Student: How does a binder grip a largely helical surface where long, positively charged lysines and arginines lie among small alanines and larger hydrophobic residues? That is the problem this bacterial LAGLIDADG homing endonuclease domain-containing protein poses for a 79-residue minibinder.

Target: MRKDKHKAISLRLKGKSYSEIQTLLSIPKSTLSGWLSQITLPSKSKRRLAQKAYKKSIKALLKRNKNQTTLAIARAQDNQKNASREIKQLSKDNLLILGVALYWAEGYKRAVVRNGKEVTSHPVSLTNSDPYLIKAFLRFIKEYCLVPNEKIKANLRIFPHQNEKKVLDYWQNLTDLPLTNFGKTYRGVSISSRGKKPYNRLKNGIIQIVVANTPLFHKIMGYIEGIKKMI

Starting binder: SEAEKLAREIADKVLMEHGGGPEGLVALAEMSLEEGLDEKIFKVAARAFVKLQLPNNDDSDIDEQAEFFLEYFREVKPQ

Predicted structure:
């Protein structure tokens, strides 16, 4: 008993905590507190005990950051799910704004030049690889602008290694356009520049939707101007 | 309270003079004991000391970190 008190004092002066001494010597913390609380610890021993507290703090912060990341992912998933459910339908007015906004962002708008001169004719043309962007634009063209299917043309662009039949089948099923409305598929240049352009990763290539209707083009441009006035 | 105000002032001074690592915790505890602060008021100092270093963490983070520093204070204070 007296001998283990001497050992406890020695360990304490080396910067052992009461818990560490309890584990090493099988002495209750209450006894250790009574024996050791009046001992003046050297600066090195105080620093050791402070370092242990900081290691616990850092360890707890790392665990909490992992838990917060998991909770943040779950909240993001719930937010997306709830927001998706708020979209009940696409009304006619919704299709107008959606289609016009897509054309504003992605549509061909530059003046057409022929024989060095700007011409007055202009197609409605939009090019993209996103299947749902294309579906949304086609709904605007078919359901709001009332363009019949036979007036809607599609041109595909694929990379040299892509299977033309698979890409054509994909876009035909998605667009519900007759095969006769698809032009010749443009196959890109040599694959020697592989992986240098994002188009190498486009699973189904790129589709261009074309409507040869100059009055409709100017109507869409007028809708864009009308939206600008309301902003 | 006046004791809580002093605790926050001690936290500011320790961080500036000693930094935020283990040496800062040693100084925080020593200055708190010199001023006669009990464990309750030392926790105010510890929370302020953590908050100055982690200003964007929420209160539960601050409380958890301060509790580890309070364990140190309990370990080294005279009984």
């Amino acid at each position: 008993m007296r001998k283990d008190k001497h050992k406890a004092i020695s360990l304490r002066l080396k910067g052992k905590s009461y818990s560490e001494i309890q584990t090493l010597l099988s002495i209750p913390k209450s006894t250790l507190s009574g024996w050791l609380s009046q001992i003046t610890l050297p600066s090195k021993s105080k620093r050791r005990l402070a370092q242990k507290a900081y290691k616990k703090s850092i360890k707890a912060l790392l665990k909490r950051n992992k838990n917060q990341t998991t909770l943040a992912i779950a909240r993001a998933q719930d937010n997306q799910k709830n927001a998706s459910r708020e979209i009940k339908q696409l009304s006619k007015d919704n299709l107008l704004i959606l289609g016009v906004a897509l054309y504003w962002a992605e549509g061909y708008k530059r003046a057409v030049v022929r024989n060095g001169k700007e011409v007055t004719s202009h197609p409605v043309s939009l090019t993209n690889s996103d299947p749902y962007l294309i579906k949304a634009f086609l709904r605007f063209i078919k359901e709001y602008c009332l363009v019949p299917n036979e007036k809607i043309k599609a041109n595909l662009r694929i990379f040299p290694h892509q299977n033309e039949k698979k890409v054509l089948d994909y876009w035909q099923n998605l667009t519900d356009l007759p095969l006769t409305n698809f032009g010749k598929t443009y196959r890109g240049v040599s694959i020697s520049s592989r992986g240098k352009k994002p188009y190498n990763r486009l699973k189904n290539g790129i589709i261009q939707i074309v409507v040869a209707n100059t009055p409709l083009f100017h109507k869409i441009m007028g809708y864009i101007e009308g939206i600008k006035k309301m902003i | 309270s006046e004791a809580e105000k002093l605790a926050r002032e001690i936290a500011d001074k320790v961080l500036m003079e000693h930094g935020g690592g283990p040496e800062g915790l040693v100084a925080l505890a020593e200055m708190s004991l010199e001023e006669g602060l009990d464990e309750k008021i030392f926790k105010v100092a510890a929370r302020a000391f953590v908050k100055l270093q982690l200003p964007n963490n929420d209160d539960s983070d601050i409380d958890e970190q301060a509790e580890f520093f309070l364990e140190y204070f309990r370990e080294v204070k005279p009984q």

Tutor: Each edit has to be weighed for both charge and shape. All structures and binding effects here are computed by a model, not measured.

Student: The first trial is D61E. Binder Asp61, in helix 4, rests against target Arg64 and forms a salt bridge with it. What happens?

Tutor: Predicted affinity is about unchanged, and the starting design stays. Glutamate keeps the charge, but the variant cannot be placed reliably, so the bridge's fate is unknown.

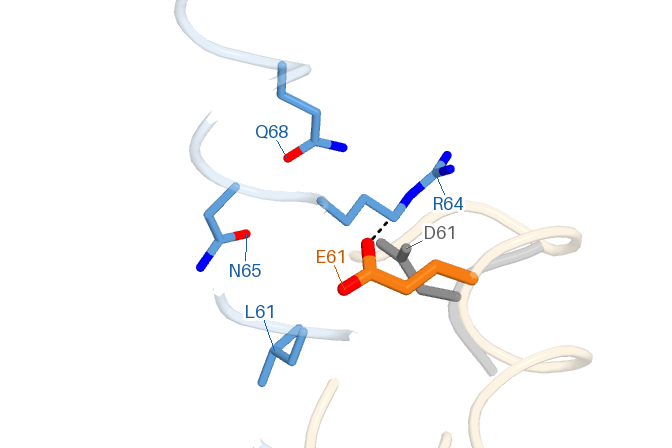
D61E, with the old side chain gray, the new one orange, and target residues including Leu61 and Arg64 blue. Dashes in these pictures mark polar contacts in a single prediction; a bond that most other predictions lack is treated as absent in the text.

Student: What about F69Q? Binder Phe69 lies against target Tyr54.

Tutor: It is predicted to be harmless, but is not kept. Glutamine makes no lasting target contact, suggesting that the ring contributes little.

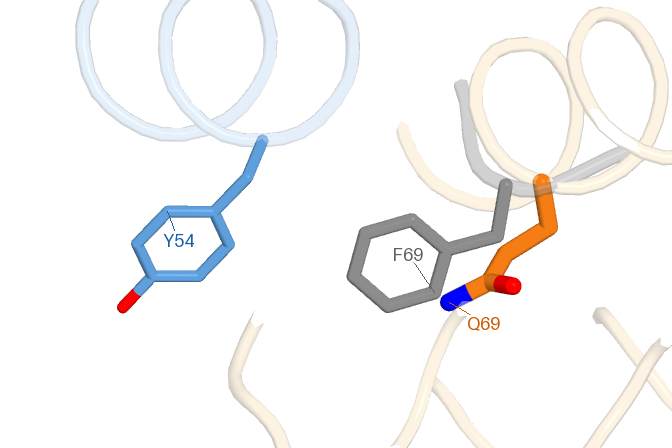
F69Q beside target Tyr54.

Student: In helix 2, L25K replaces a leucine touching target Ala50.

Tutor: Predicted affinity decreases. The binding geometry is uncertain, but a positive charge probably suits that nonpolar contact poorly.

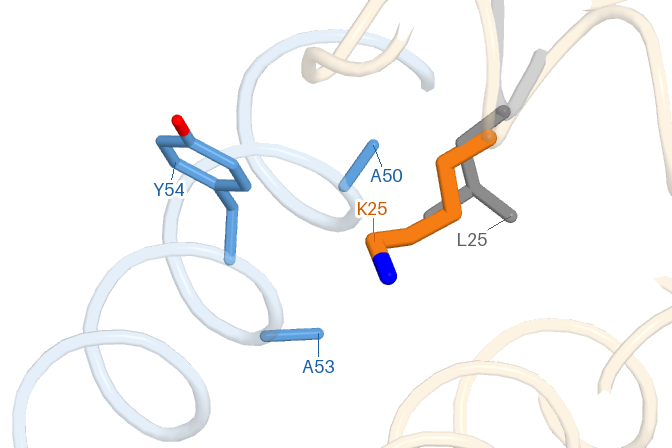
L25K near target Ala50, Ala53 and Tyr54.

Student: E23D and Y72I come together. Binder Glu23 pairs with target Arg47, and binder Tyr72 covers target Leu49 and Ala50.

Tutor: The pair is predicted to be harmful, and no dependable structure emerges. Both side chains shorten and may lose reach, but neither can be blamed alone.

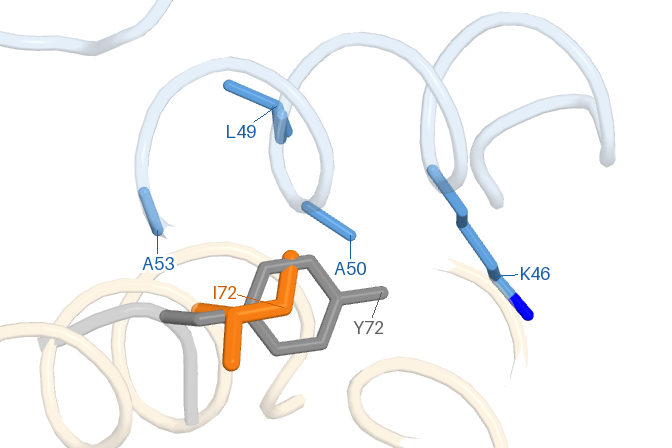
Y72I near target Lys46, Leu49, Ala50 and Ala53.

Student: And S60A with D61T? Binder Ser60 hydrogen-bonds to target Arg64, the partner of binder Asp61.

Tutor: Predicted affinity increases greatly, and both edits enter the best design so far. Binder Ala60 only grazes target Arg64, Thr61 leans on it, and Glu64 now supplies its salt bridge in place of Asp58 and Asp61. Binder Gln65 also bonds to the backbone of target Ser57. This rearrangement may hold the arginine better, though the edits' shares cannot be separated.

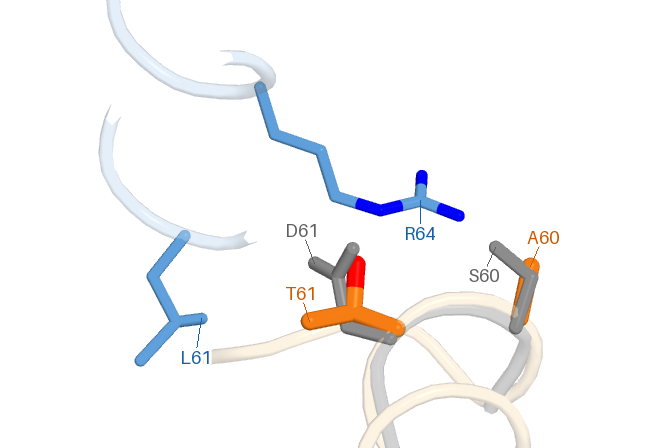
S60A and D61T beside target Leu61 and Arg64.

Student: Next is E75V. Binder Glu75 holds target Arg12 through a salt bridge and a backbone hydrogen bond, touches target Ser17 and Tyr18, and bonds to the latter's backbone.

Tutor: Predicted affinity decreases sharply. Of those contacts, only the backbone bond to Arg12 survives. Valine's side chain has neither charge nor hydrogen-bonding atoms, which likely explains the loss.

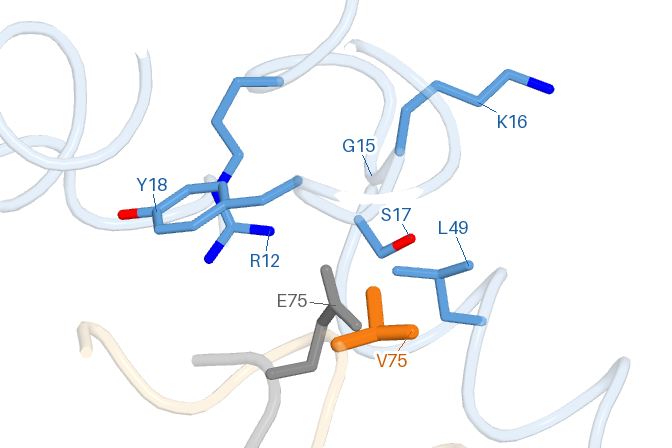
E75V near target Arg12, Ser17 and Tyr18.

Student: What does L25Y do to the leucine's contact with target Ala50?

Tutor: The edit is predicted to be helpful and is carried forward. Tyrosine spreads across target Ala50, Ala53 and Tyr54 and hydrogen-bonds to Ser57, while binder Gln65 gives up some contacts. The small alanines plausibly leave room for a broad ring with a polar tip.

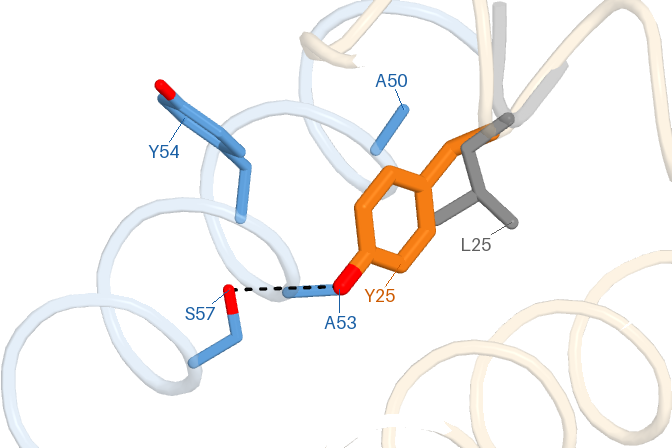
L25Y with target Ala50, Ala53, Tyr54 and Ser57.

Student: E30Y, also in helix 2, replaces a glutamate that forms a salt bridge with target Lys46.

Tutor: Predicted affinity increases, making this the best design so far. Tyrosine lies against that lysine, binder Val26 regains contact with it, and binder Glu23 settles against target Arg47. Lysine's hydrocarbon stem may offer a ring more than its charged tip offers an acid.

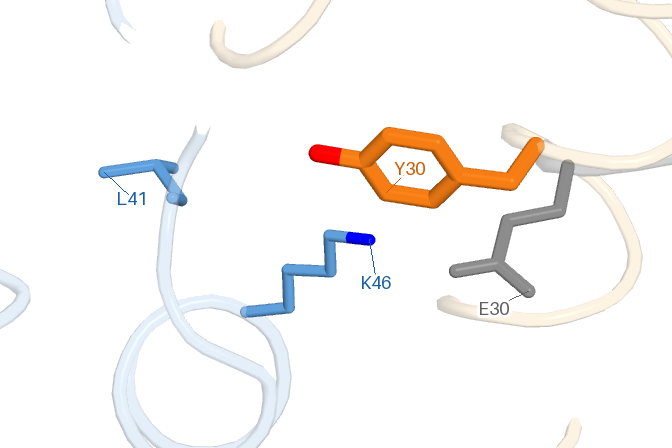
E30Y beside target Leu41 and Lys46.

Student: Then Y30Q swaps that ring on target Lys46 for an amide.

Tutor: That is predicted to be harmful. Glutamine hardly reaches the lysine and binder Val26 loses it, supporting the idea that packing matters here.

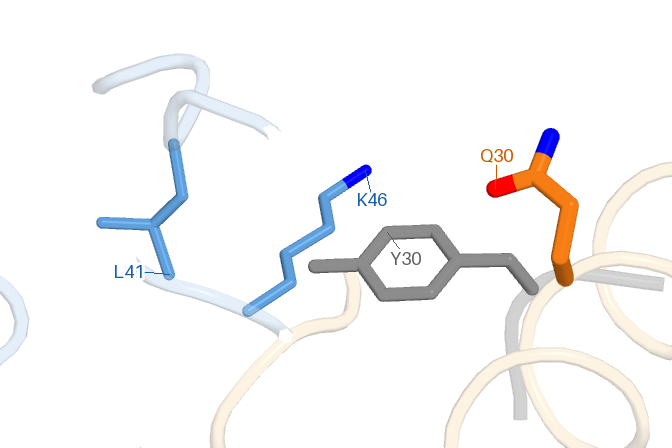
Y30Q beside target Leu41 and Lys46.

Student: How about F68E? Binder Phe68, in helix 4, sits on target Lys56, Ser57 and Ala60.

Tutor: Predicted affinity decreases steeply. No trustworthy arrangement emerges, but an acid apparently cannot replace the ring's broad surface, even beside a lysine.

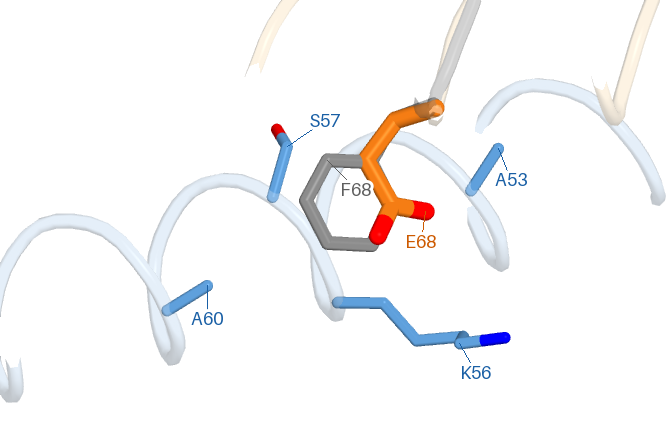
F68E overlaid on the earlier pose, near target Lys56, Ser57 and Ala60.

Student: E64K and E75R change the binder's salt-bridge partners for target Arg64 and Arg12, respectively.

Tutor: Together they are predicted to be very harmful. The new contacts are unresolved; repulsion from the arginines is plausible, though neither reversal is tested alone.

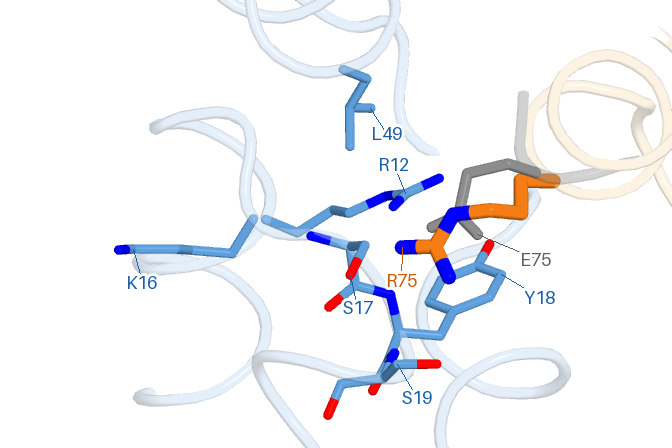
E75R overlaid on the earlier pose, near target Arg12, Ser17 and Tyr18.

Student: Now Y30Q comes with E71S. Binder Tyr30 touches target Lys46, and binder Glu71 pairs with target Lys56.

Tutor: Predicted affinity decreases. Glutamine only brushes Lys46, and serine finds no stable partner. Since Y30Q alone is also unfavorable, the value of the Glu71 bridge remains unclear.

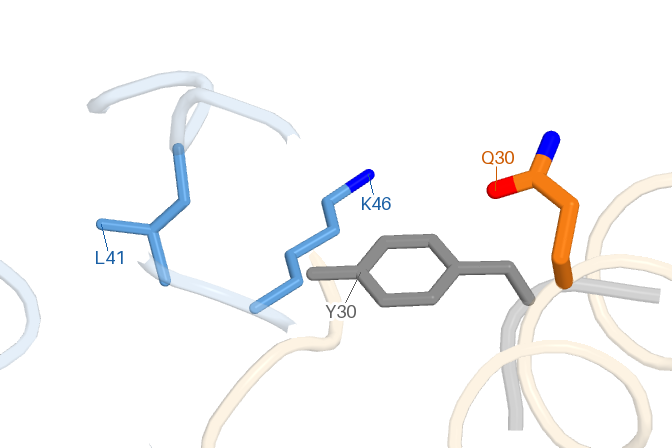
Y30Q from the paired edit, beside target Leu41 and Lys46.

Student: P78Y alters a loop proline that just skims target Ser37 and Gln38.

Tutor: There is a large decrease in predicted affinity. Tyrosine makes no persistent contact, the binder shifts, and its Glu23 and Glu75 lose packing against target Arg47 and Leu49, respectively. Proline's own contacts don't explain this; its rigidity may matter.

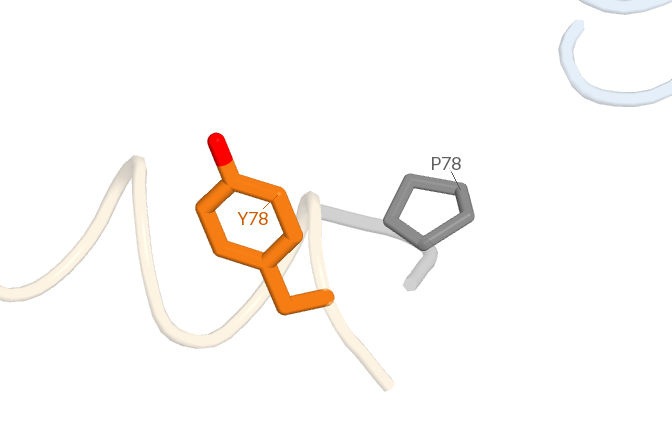
P78Y, with the old binder laid onto the new pose.

Student: What of T61Y with F68Q? The threonine touches target Arg64, and the phenylalanine target Lys56, Ser57 and Ala60.

Tutor: This combination is predicted to be strongly harmful, and its placement is uncertain. Losing the Phe68 ring would fit the F68E result, but the bulky tyrosine could contribute too.

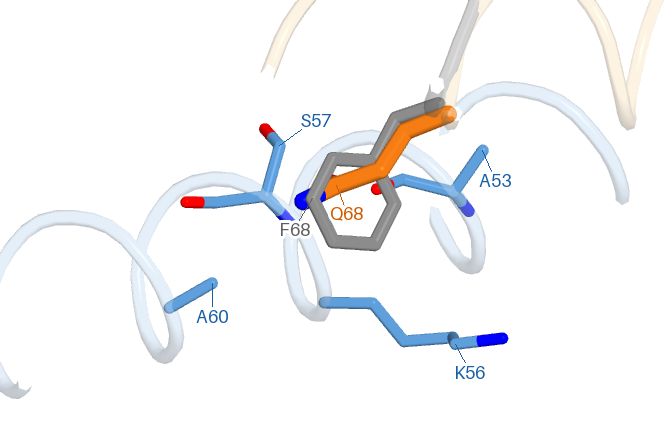
F68Q overlaid on the earlier pose, near target Lys56, Ser57 and Ala60.

Student: F68L changes that same ring, alongside K77F at a loop lysine that scarcely meets target Ser37.

Tutor: Predicted affinity decreases greatly. Leucine keeps target Lys56 and Ser57 but misses Ala60, while binder Phe77 reaches target Lys46 and several helix 2 contacts disappear. Either the smaller side chain or the rearrangement could be responsible, despite new contacts elsewhere.

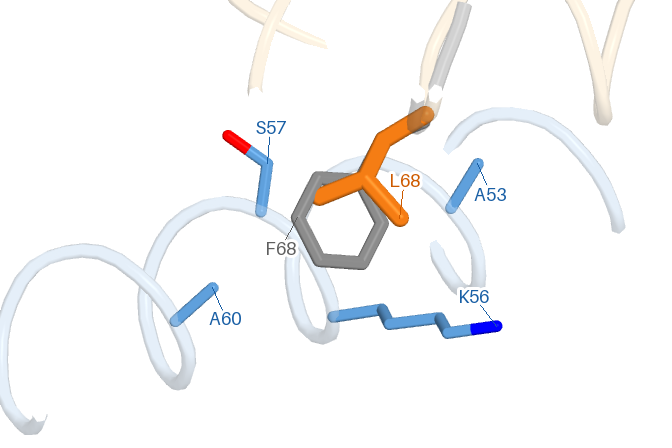
F68L with target Ala53, Lys56, Ser57 and Ala60.

Student: Y25R replaces the tyrosine spanning target Ala50, Ala53 and Tyr54 and bonding to Ser57.

Tutor: It is predicted to be harmful. Arginine keeps all those partners except Tyr54. Together with L25K, this suggests that the patch prefers an uncharged side chain, ideally aromatic.

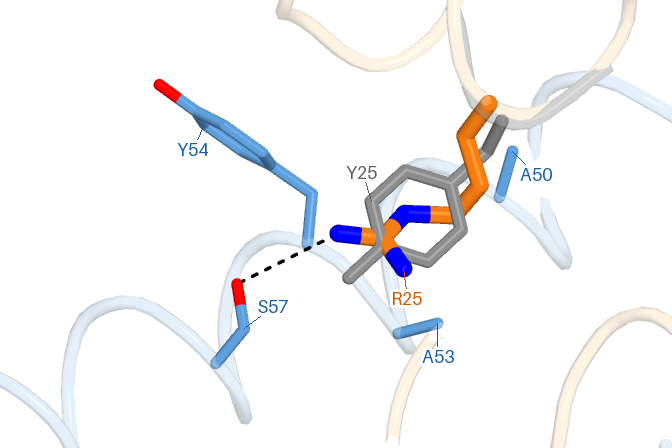
Y25R with target Ala50, Ala53, Tyr54 and Ser57.

Student: And Y72R with P78T? Binder Tyr72 covers target Leu49 and Ala50 and now bonds to the backbone of Lys46; the proline skims target Ser37 and Gln38.

Tutor: Predicted affinity decreases sharply, leaving no reliable structure to inspect. Charge on a nonpolar patch, a looser binder tail, or both could account for it.

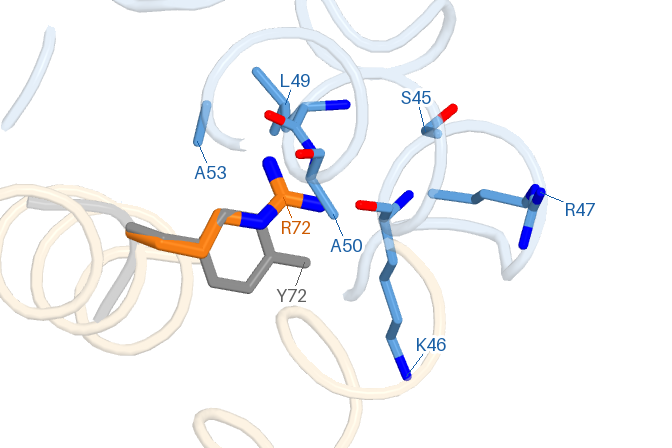
Y72R overlaid on the earlier pose, near target Lys46, Leu49 and Ala50.

Student: Y30R puts arginine where the tyrosine lies against target Lys46.

Tutor: The edit is predicted to be harmful. Arginine finds no steady partner, and binder Glu23 loses its bridge to target Arg47. Lost ring packing is again a likely cause, perhaps with added repulsion.

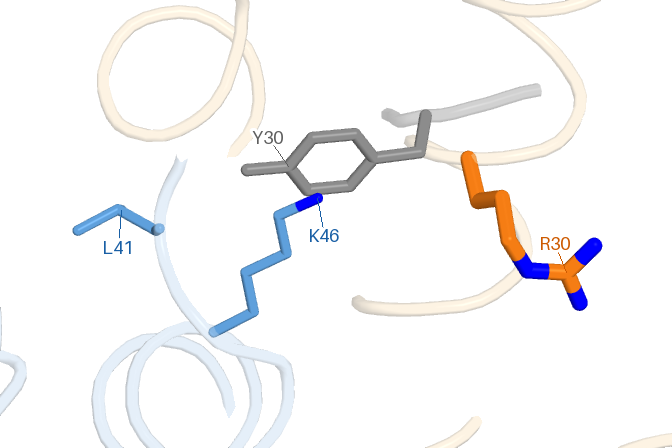
Y30R beside target Leu41 and Lys46.

Student: Which design is best overall?

Tutor: The one carrying L25Y, E30Y, S60A and D61T, with predicted affinity far above the start's and a confidently modelled interface.

Final binder: SEAEKLAREIADKVLMEHGGGPEGYVALAYMSLEEGLDEKIFKVAARAFVKLQLPNNDDATIDEQAEFFLEYFREVKPQ

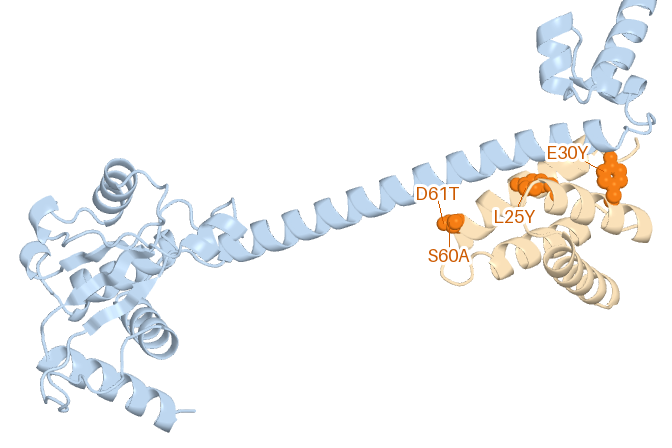
The final complex, with the target pale blue, the binder pale orange and side chains that differ from the start as orange spheres.

Student: So what does this target want from a binder?

Tutor: The predictions favor aromatic rings along the target's helix: binder Tyr25 over target Ala50, Ala53 and Tyr54, binder Tyr30 against target Lys46, and binder Phe68 across target Lys56, Ser57 and Ala60. Binder Tyr72 appears to belong with them, though it is only changed in paired edits.

They also favor well-placed acids, most clearly binder Glu75, which engages target Arg12 and the backbone of Tyr18. Around target Arg64, they prefer binder Ala60 and Thr61 together, with Glu64 providing the charge. Binder Glu23 and Glu71 form further salt bridges whose individual worth is untested.

They disfavor positive charge at binder positions 25 and 30, giving up the rings at 25, 30 or 68, removing the acid at 75, and replacing Pro78, however slight its contact. Nor does every target lysine call for an acid: at Lys46, a ring is predicted to bind better.